The target is a bacterial DUF2007 domain-containing protein, and the sequence used here may be just one domain of it. The site is a mostly helical surface where exposed aromatic side chains sit among many acidic ones.

Target sequence: MGGELKLVRKFASDYDADFAMSELRSAGIPAIVLKDDAGGMFPQFQMIEGVRLMVREQDLKRAREVIEDS

The starting design, a 78-residue minibinder: MSRAARARRREARYLRAHADYIENLLRSESPEERAERVSRGNHPHVDPEIKAELERIVASGDEARLRAYAEELLRRAQ

Folding the sequences together gives this model.
């Protein structure tokens, strides 16, 4: 069982990241968005890191397919 | 599964994603922040008609209407 979180995609907009998270959840893929951990002490770091959409390693391929399915 | 069935499942997934997004808005955002956040959205899977209606609802400040819209989208997804 792969429990390590992996990056699906980085977004510049919190809206787009949250919508993508909702899209994955609706496809049955657990997902989280990381956006607040580095911003307090390093504002420039937050700009560089963006908003990160994360899933389990086992779901990474499916998650990328769902996000790119248009 | 047929191509039509796959297309229907994809549409349902998008509708549920919009409904889930609305629920997250209701939990975590002030009314003022909702309007600004929705206006910034540019994701290709966001339905432009749903986005426009969502913008109108959040501008009204009516949380009950926003919740009812999420329920409507879930009904359409069935």
């Amino acid at each position: 069982m792969g429990g390590e979180l992996k990056l699906v995609r980085k977004f510049a907009s919190d809206y787009d990241a949250d919508f993508a998270m909702s899209e994955l959840r609706s496809a049955g893929i657990p997902a989280i968005v990381l956006k607040d951990d580095a911003g307090g002490m390093f504002p420039q770091f937050q700009m560089i890191e963006g908003v990160r959409l994360m899933v389990r390693e086992q779901d990474l391929k499916r998650a990328r397919e769902v996000i790119e399915d248009s | 599964m047929s191509r039509a069935a796959r297309a229907r499942r994809r549409e349902a997934r998008y509708l549920r994603a919009h409904a889930d997004y609305i629920e997250n808005l209701l939990r975590s955002e002030s009314p003022e922040e909702r309007a600004e956040r929705v206006s910034r959205g540019n994701h290709p899977h966001v339905d432009p008609e749903i986005k426009a209606e969502l913008e109108r609802i959040v501008a009204s400040g009516d949380e009950a209407r926003l919740r009812a819209y999420a329920e409507e989208l879930l009904r359409r997804a069935q």

The site covers the target's helix from Asp14 to Ala27, the nearby strand residue Phe11, and the chain's end from Val66 to Ser70. All structures and outcomes here come from computation, and none has been checked by experiment. Each mutation is made in the binder, and each mutant is compared with the parent, the best design up to that point.

## Mutant 1: A17V + H45N

A17V + H45N ranks lower than the starting design. It puts a branched side chain in the binder's first helix and an amide in place of a loop histidine. Neither design settles into a reliable pose, so contacts cannot explain the drop.

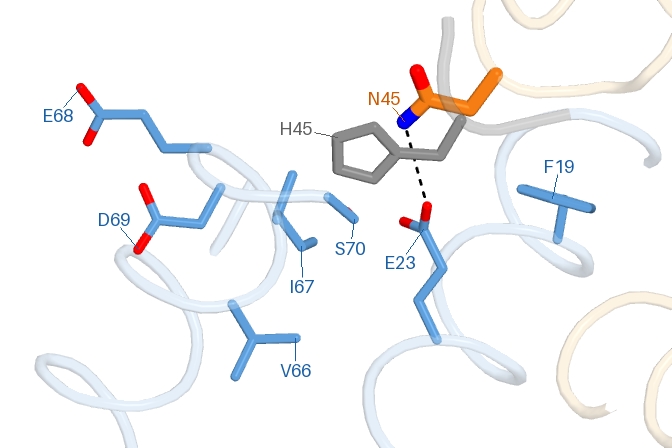
H45N near the target's Phe19, Glu23 and Asp69, with the old side chain in gray, the new one in orange and target residues in blue. Here and below, any dashes link polar atoms that lie close in one sampled model; the text counts only contacts that most of the models share.

## Mutant 2: R16K

R16K leaves the ranking essentially unchanged. The lysine keeps the positive charge at this first-helix position and only grazes the target's Ser26. The starting design remains the parent.

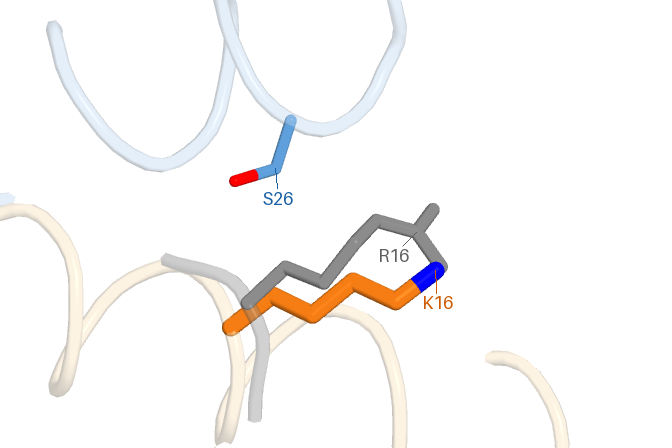
R16K beside the target's Ser26.

## Mutant 3: D20W + N24R

D20W + N24R is computed to be favorable. The parent has no dependable pose, but here the binder's first helix finds a place on the target. Trp20 packs against the target's Ser22 and Arg25, while the binder's Arg24 forms a salt bridge with the target's Asp18 and leans on its Met21.

Trading an acid for a broad ring and adding a positive charge both make sense against an acidic surface, though their shares of the gain cannot be separated. This mutant becomes the parent.

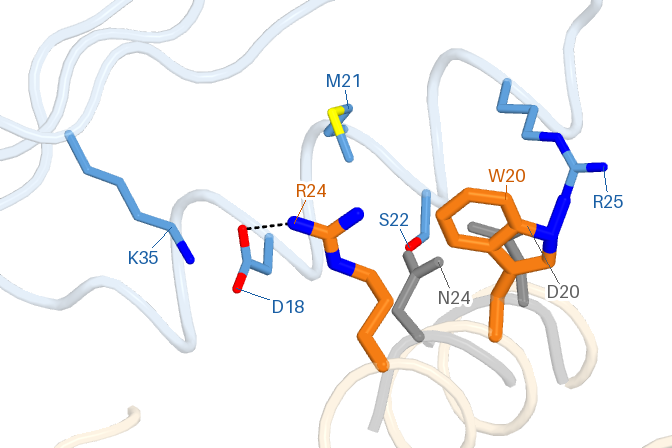
D20W + N24R with the target's Asp18, Met21, Ser22 and Arg25.

## Mutant 4: R10S + V46R

For R10S + V46R, the predicted effect is strongly negative. In the parent, Arg10 brushes the target's Asp69 and Ser70, and the loop residue Val46 packs against the target's Tyr15 and Phe19. The mutant has no reliable pose. A long, charged side chain may fit poorly where valine meets these rings, but losing the charge at position 10 could also matter.

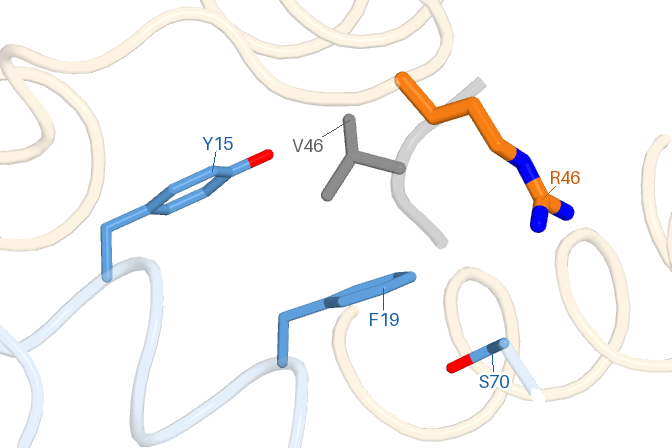
V46R with the target's Tyr15, Phe19 and Ser70.

## Mutant 5: H18Y

H18Y is predicted to diminish binding sharply. The binder's His18, in the first helix, rests against the target's Phe19, and with tyrosine there the pose becomes uncertain. Both side chains are aromatic, so the larger size or different polarity of tyrosine may be the problem.

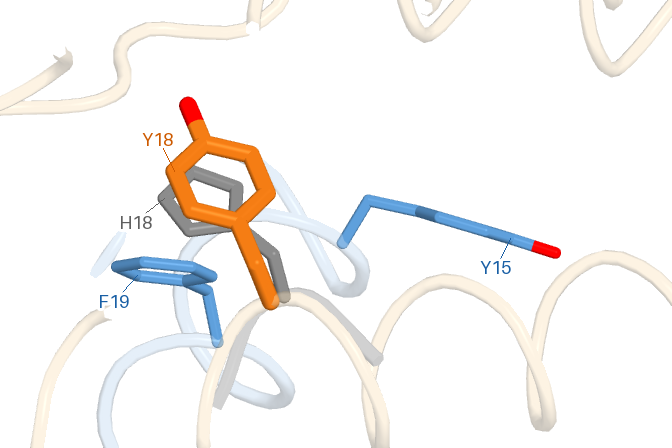
H18Y next to the target's Tyr15 and Phe19.

## Mutant 6: V46I + K51W

V46I + K51W ranks far lower. The parent's Val46 sits against the target's Tyr15 and Phe19, and its Lys51, in the third helix, just reaches that same tyrosine. The mutant cannot be placed with confidence. Both mutations add bulk near the target's rings, so crowding by either is plausible.

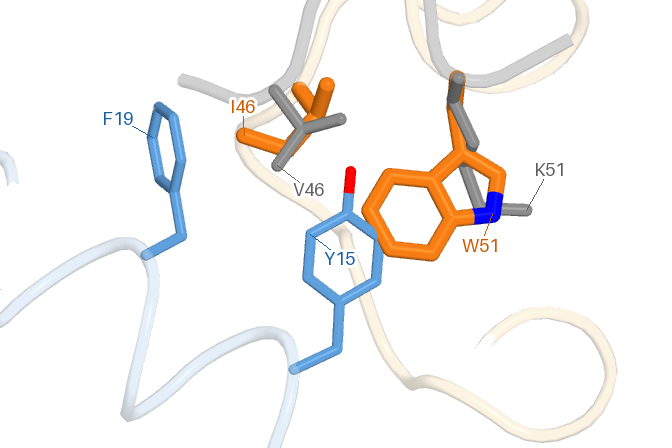
V46I + K51W laid onto the parent's pose, with the target's Tyr15 and Phe19.

## Mutant 7: A17G

Predicted affinity is lower with A17G. The binder's Ala17 tucks its methyl group against the target's Phe19, Ser22 and Glu23, whereas the glycine mutant has no settled pose. Glycine removes that packing and tends to loosen helices, and either effect could explain the loss.

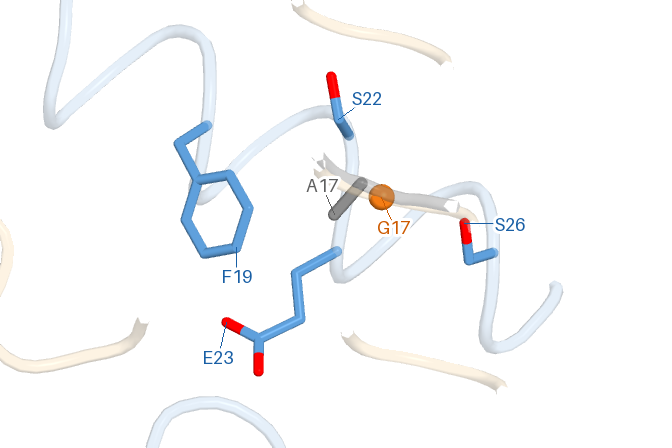
A17G among the target's Phe19, Ser22, Glu23 and Ser26.

## Mutant 8: Y14K + H45F

Y14K + H45F is computed to be unfavorable. In the parent, Tyr14 and His45 both pack against the target's Glu23 and hydrogen bond to the backbone of its Asp69. The histidine also hydrogen bonds to Glu23 and touches the target's Phe19, Ile67, Asp69 and Ser70.

No dependable pose survives. Phenylalanine cannot make the histidine's side-chain hydrogen bonds, which is a plausible cause, although the lysine may contribute.

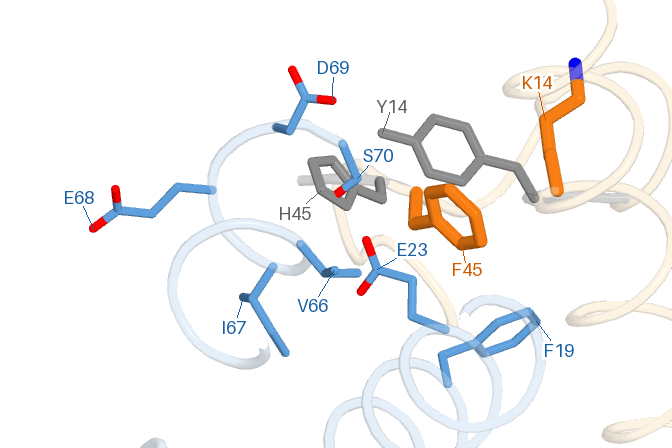
Y14K + H45F with the target's Phe19, Glu23, Ile67, Asp69 and Ser70.

## Mutant 9: R16N

R16N ranks below the parent. The binder's Arg16 only skims the target's Ser26, yet asparagine leaves the pose in doubt, so contacts explain little. Since lysine made no difference in the starting design, length, positive charge or helix-forming tendency may be what counts here.

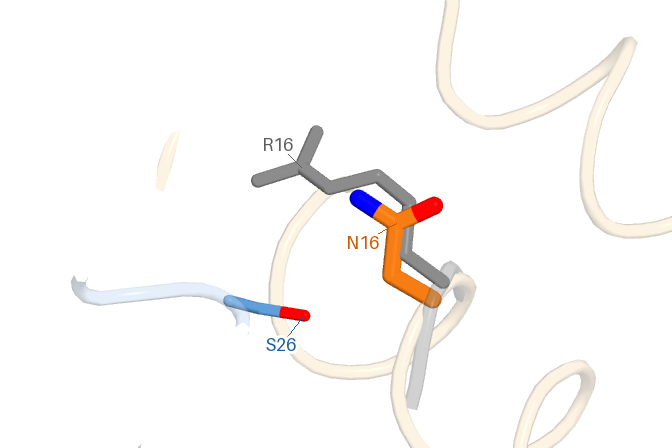
R16N laid onto the parent's pose, beside the target's Ser26.

## Mutant 10: V38L + K51Q

The predicted effect of V38L + K51Q is negative. The binder's Val38, in the second helix, and Lys51, in the third, each make only glancing contact with the target's Tyr15. The mutant lacks a reliable pose, which such light contacts do not readily explain.

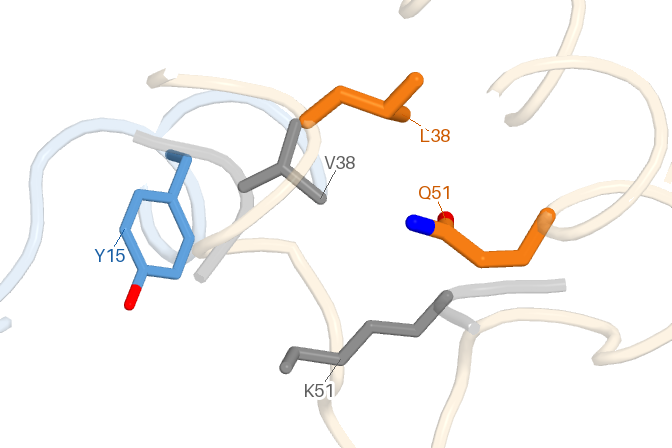
V38L + K51Q around the target's Tyr15.

## Mutant 11: G41L

G41L is predicted to boost binding greatly. The loop glycine lightly touches the target's Tyr15 and Asp16, and leucine extends that light contact to Phe19.

More happens elsewhere. The binder's Tyr21 gains packing on the target's Phe19 and a backbone hydrogen bond with its Ser22. Meanwhile, the binder's Tyr14 leaves the target's Glu23, the binder's Ala17 loses the target's Phe19 and Ser22, and the binder's Arg27 approaches the target's like-charged Arg25. Leucine may therefore work by restraining the loop and adjusting how the binder sits. G41L is carried forward.

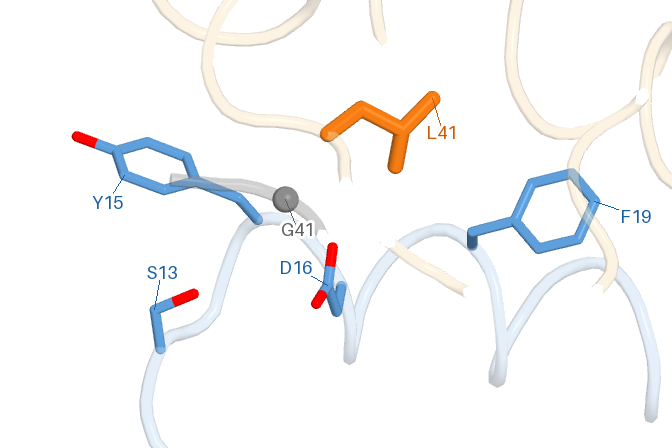
G41L near the target's Tyr15, Asp16 and Phe19.

## Mutant 12: H18Y

Tried on the new parent, H18Y again ranks far lower. This time the pose holds, and tyrosine packs on the target's Phe19 as histidine does. The binder's Arg10 and Tyr14 even gain polar contacts with the target's Asp69, and its Arg27 moves away from the target's Arg25. These contacts do not account for the drop, but the same result in two backgrounds argues for keeping histidine.

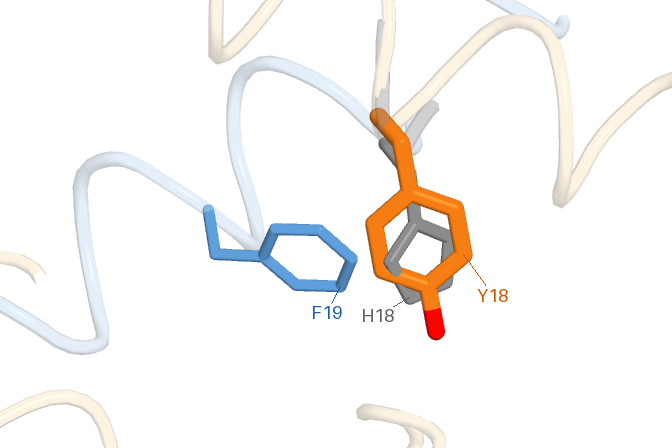
H18Y against the target's Phe19.

## Mutant 13: R13Q + R37K

R13Q + R37K is computed to be highly unfavorable. The parent's Arg13, in the first helix, forms a salt bridge with the target's Asp69, packs on its Ser26 and Ala27, and makes a backbone hydrogen bond with Ser26. The parent's Arg37, in the second helix, pairs with the target's Asp14 and Asp18 and lies against its Tyr15.

The mutant has no trustworthy pose. Glutamine lacks the charge, and lysine lacks the flat guanidinium group that can span neighboring acids, so either could be responsible.

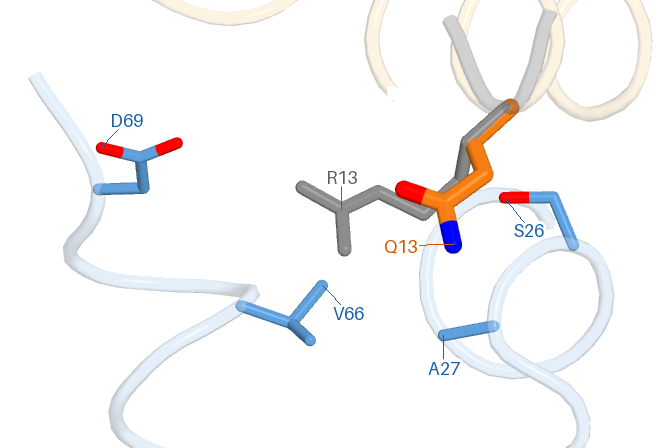
R13Q laid onto the parent's pose, with the target's Ser26, Ala27, Val66 and Asp69.

## Mutant 14: R24A + N42Y

With R24A + N42Y, predicted affinity is lower. The binder's Arg24 gives up its salt bridge to the target's Asp18, and the backbone hydrogen bond between the binder's loop residue Asn42 and the target's Asp16 disappears. Neither replacement keeps a steady contact, so both losses may count.

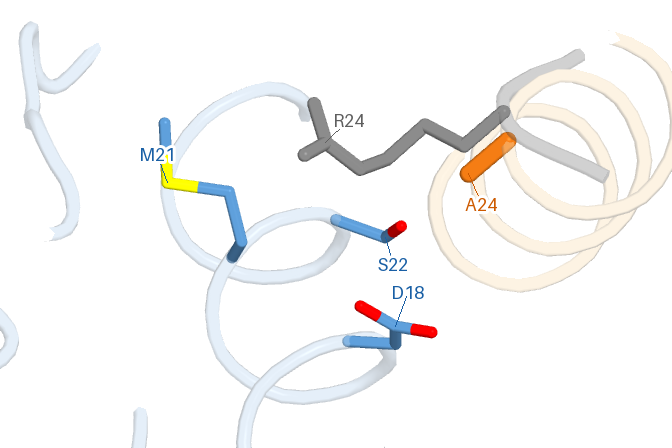
R24A with the target's Asp18, Met21 and Ser22.

## Mutant 15: A19P + W20D

A19P + W20D ranks much lower. The binder's Ala19 has no steady contact, but its Trp20 covers the target's Ser22, Arg25 and Ser26. The mutant adopts a different pose in which neither new residue holds on to the target. Proline probably disrupts the first helix, and aspartate gives up the ring's packing, so the cost cannot be pinned on one alone.

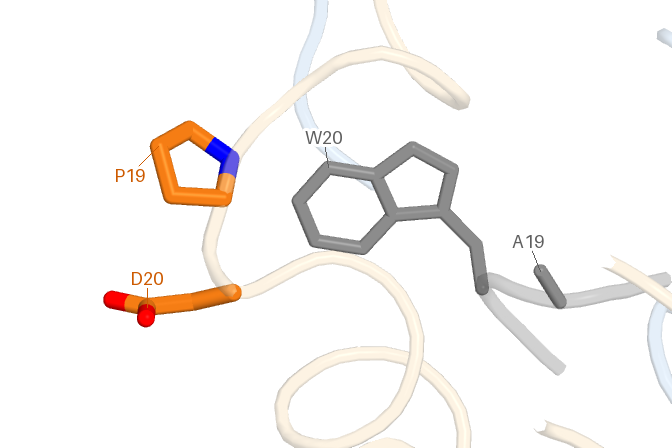
A19P + W20D with the old binder laid onto the new pose, where no target residue is near enough to be drawn.

## Mutant 16: Y14R

The predicted effect of Y14R is positive. In the current parent, Tyr14 has no lasting contact, whereas arginine hydrogen bonds to the backbone of the target's Asp69. The binder's Arg10 gains a salt bridge to that aspartate, and its Ala17 returns to the target's Phe19, though its His43 loses a hydrogen bond to the target's Glu23.

A long, positive hydrogen bond donor seems to suit the target's acidic tail. Lysine appeared here only alongside H45F, so charge alone remains untested. Y14R joins the parent.

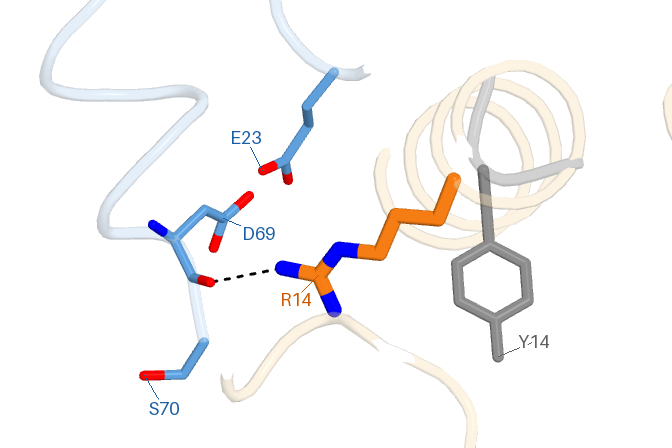
Y14R with the target's Glu23, Asp69 and Ser70.

## Mutant 17: L41P

L41P is predicted to diminish binding severely. Proline packs on the target's Tyr15, where leucine only brushes Tyr15, Asp16 and Phe19, and the binder's His43 gains contact with the target's Phe11. However, the binder's Trp20 slips off the target's Ser26, and its Tyr21 loses the backbone hydrogen bond with the target's Ser22. Proline may force a loop shape that seats the first helix less well, suggesting that restraint helps only in a suitable conformation.

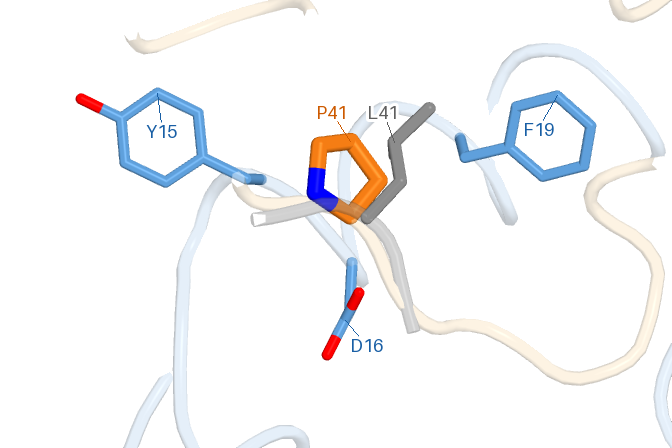
L41P near the target's Tyr15, Asp16 and Phe19.

## Mutant 18: E36T

E36T is computed to be about neutral. In the binder's second helix, glutamate's hydrogen bond to the target's Tyr15 gives way to packing by threonine. The binder's Glu29 also ceases to sit near the target's like-charged Asp18. These changes may roughly cancel, and the parent keeps Glu36.

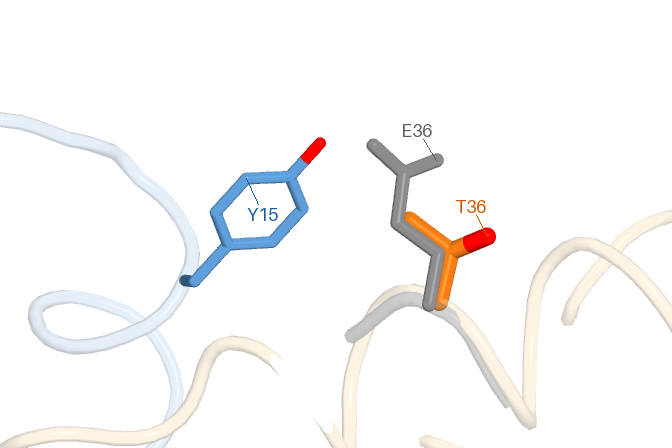
E36T beside the target's Tyr15.

## Mutant 19: Y21D

Predicted affinity is far lower for Y21D. The binder's Tyr21 packs against the target's Asp18 and Phe19 and makes a backbone hydrogen bond with its Ser22. With aspartate, no reliable pose remains, probably because the ring's packing is lost and a negative charge lands beside the target's Asp18.

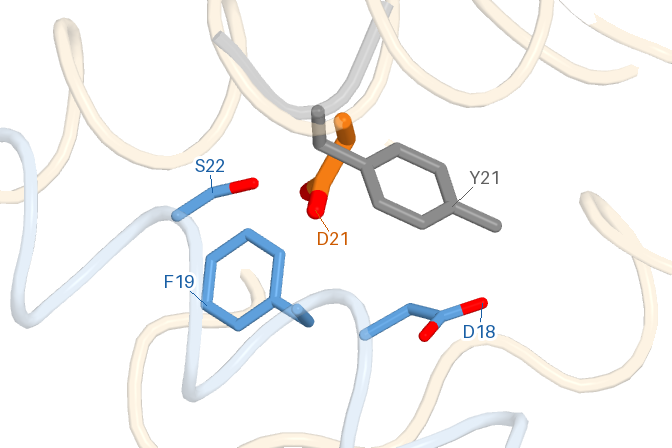
Y21D laid onto the parent's pose, with the target's Asp18, Phe19 and Ser22.

## What this target wants

The best design is mutant 16, which carries Y14R + D20W + N24R + G41L. It ranks far above the start and has a confidently predicted interface.

Final sequence: MSRAARARRREARRLRAHAWYIERLLRSESPEERAERVSRLNHPHVDPEIKAELERIVASGDEARLRAYAEELLRRAQ

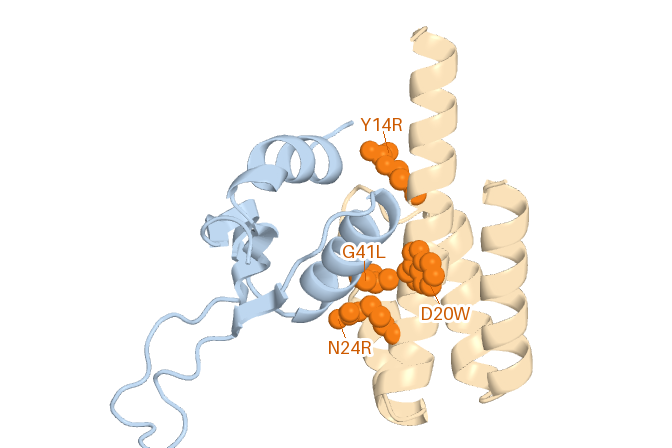
The whole final complex, with the target in pale blue, the binder in pale orange and the side chains that differ from the start as orange spheres.

The predictions favor close packing around the target's Phe19, supplied by the binder's Ala17, His18, Tyr21, His43 and Val46. Single mutations support a small methyl group at position 17, histidine at 18 and an aromatic ring at 21. Nearby, the binder's Trp20 covers the target's Ser22, Arg25 and Ser26.

Around that center, they favor arginines facing the target's acids: binder positions 10, 13 and 14 toward Asp69, position 24 toward Asp18, and position 37 toward Asp14 and Asp18. Of these, only Arg14 is supported by a single mutation. Position 16 appears to prefer a long, basic side chain. In the binder's loop, leucine is favored at 41 despite its light contact, and His45 supplies hydrogen bonds to the target's Glu23 and Asp69.

The predictions argue against glycine at binder position 17, tyrosine at 18, asparagine at 16, aspartate at 21 and proline at 41. With less certainty, because the mutations came in pairs, they also discourage enlarging Val46, replacing His45, removing the salt-bridging arginines, and putting proline or aspartate at positions 19 and 20, respectively.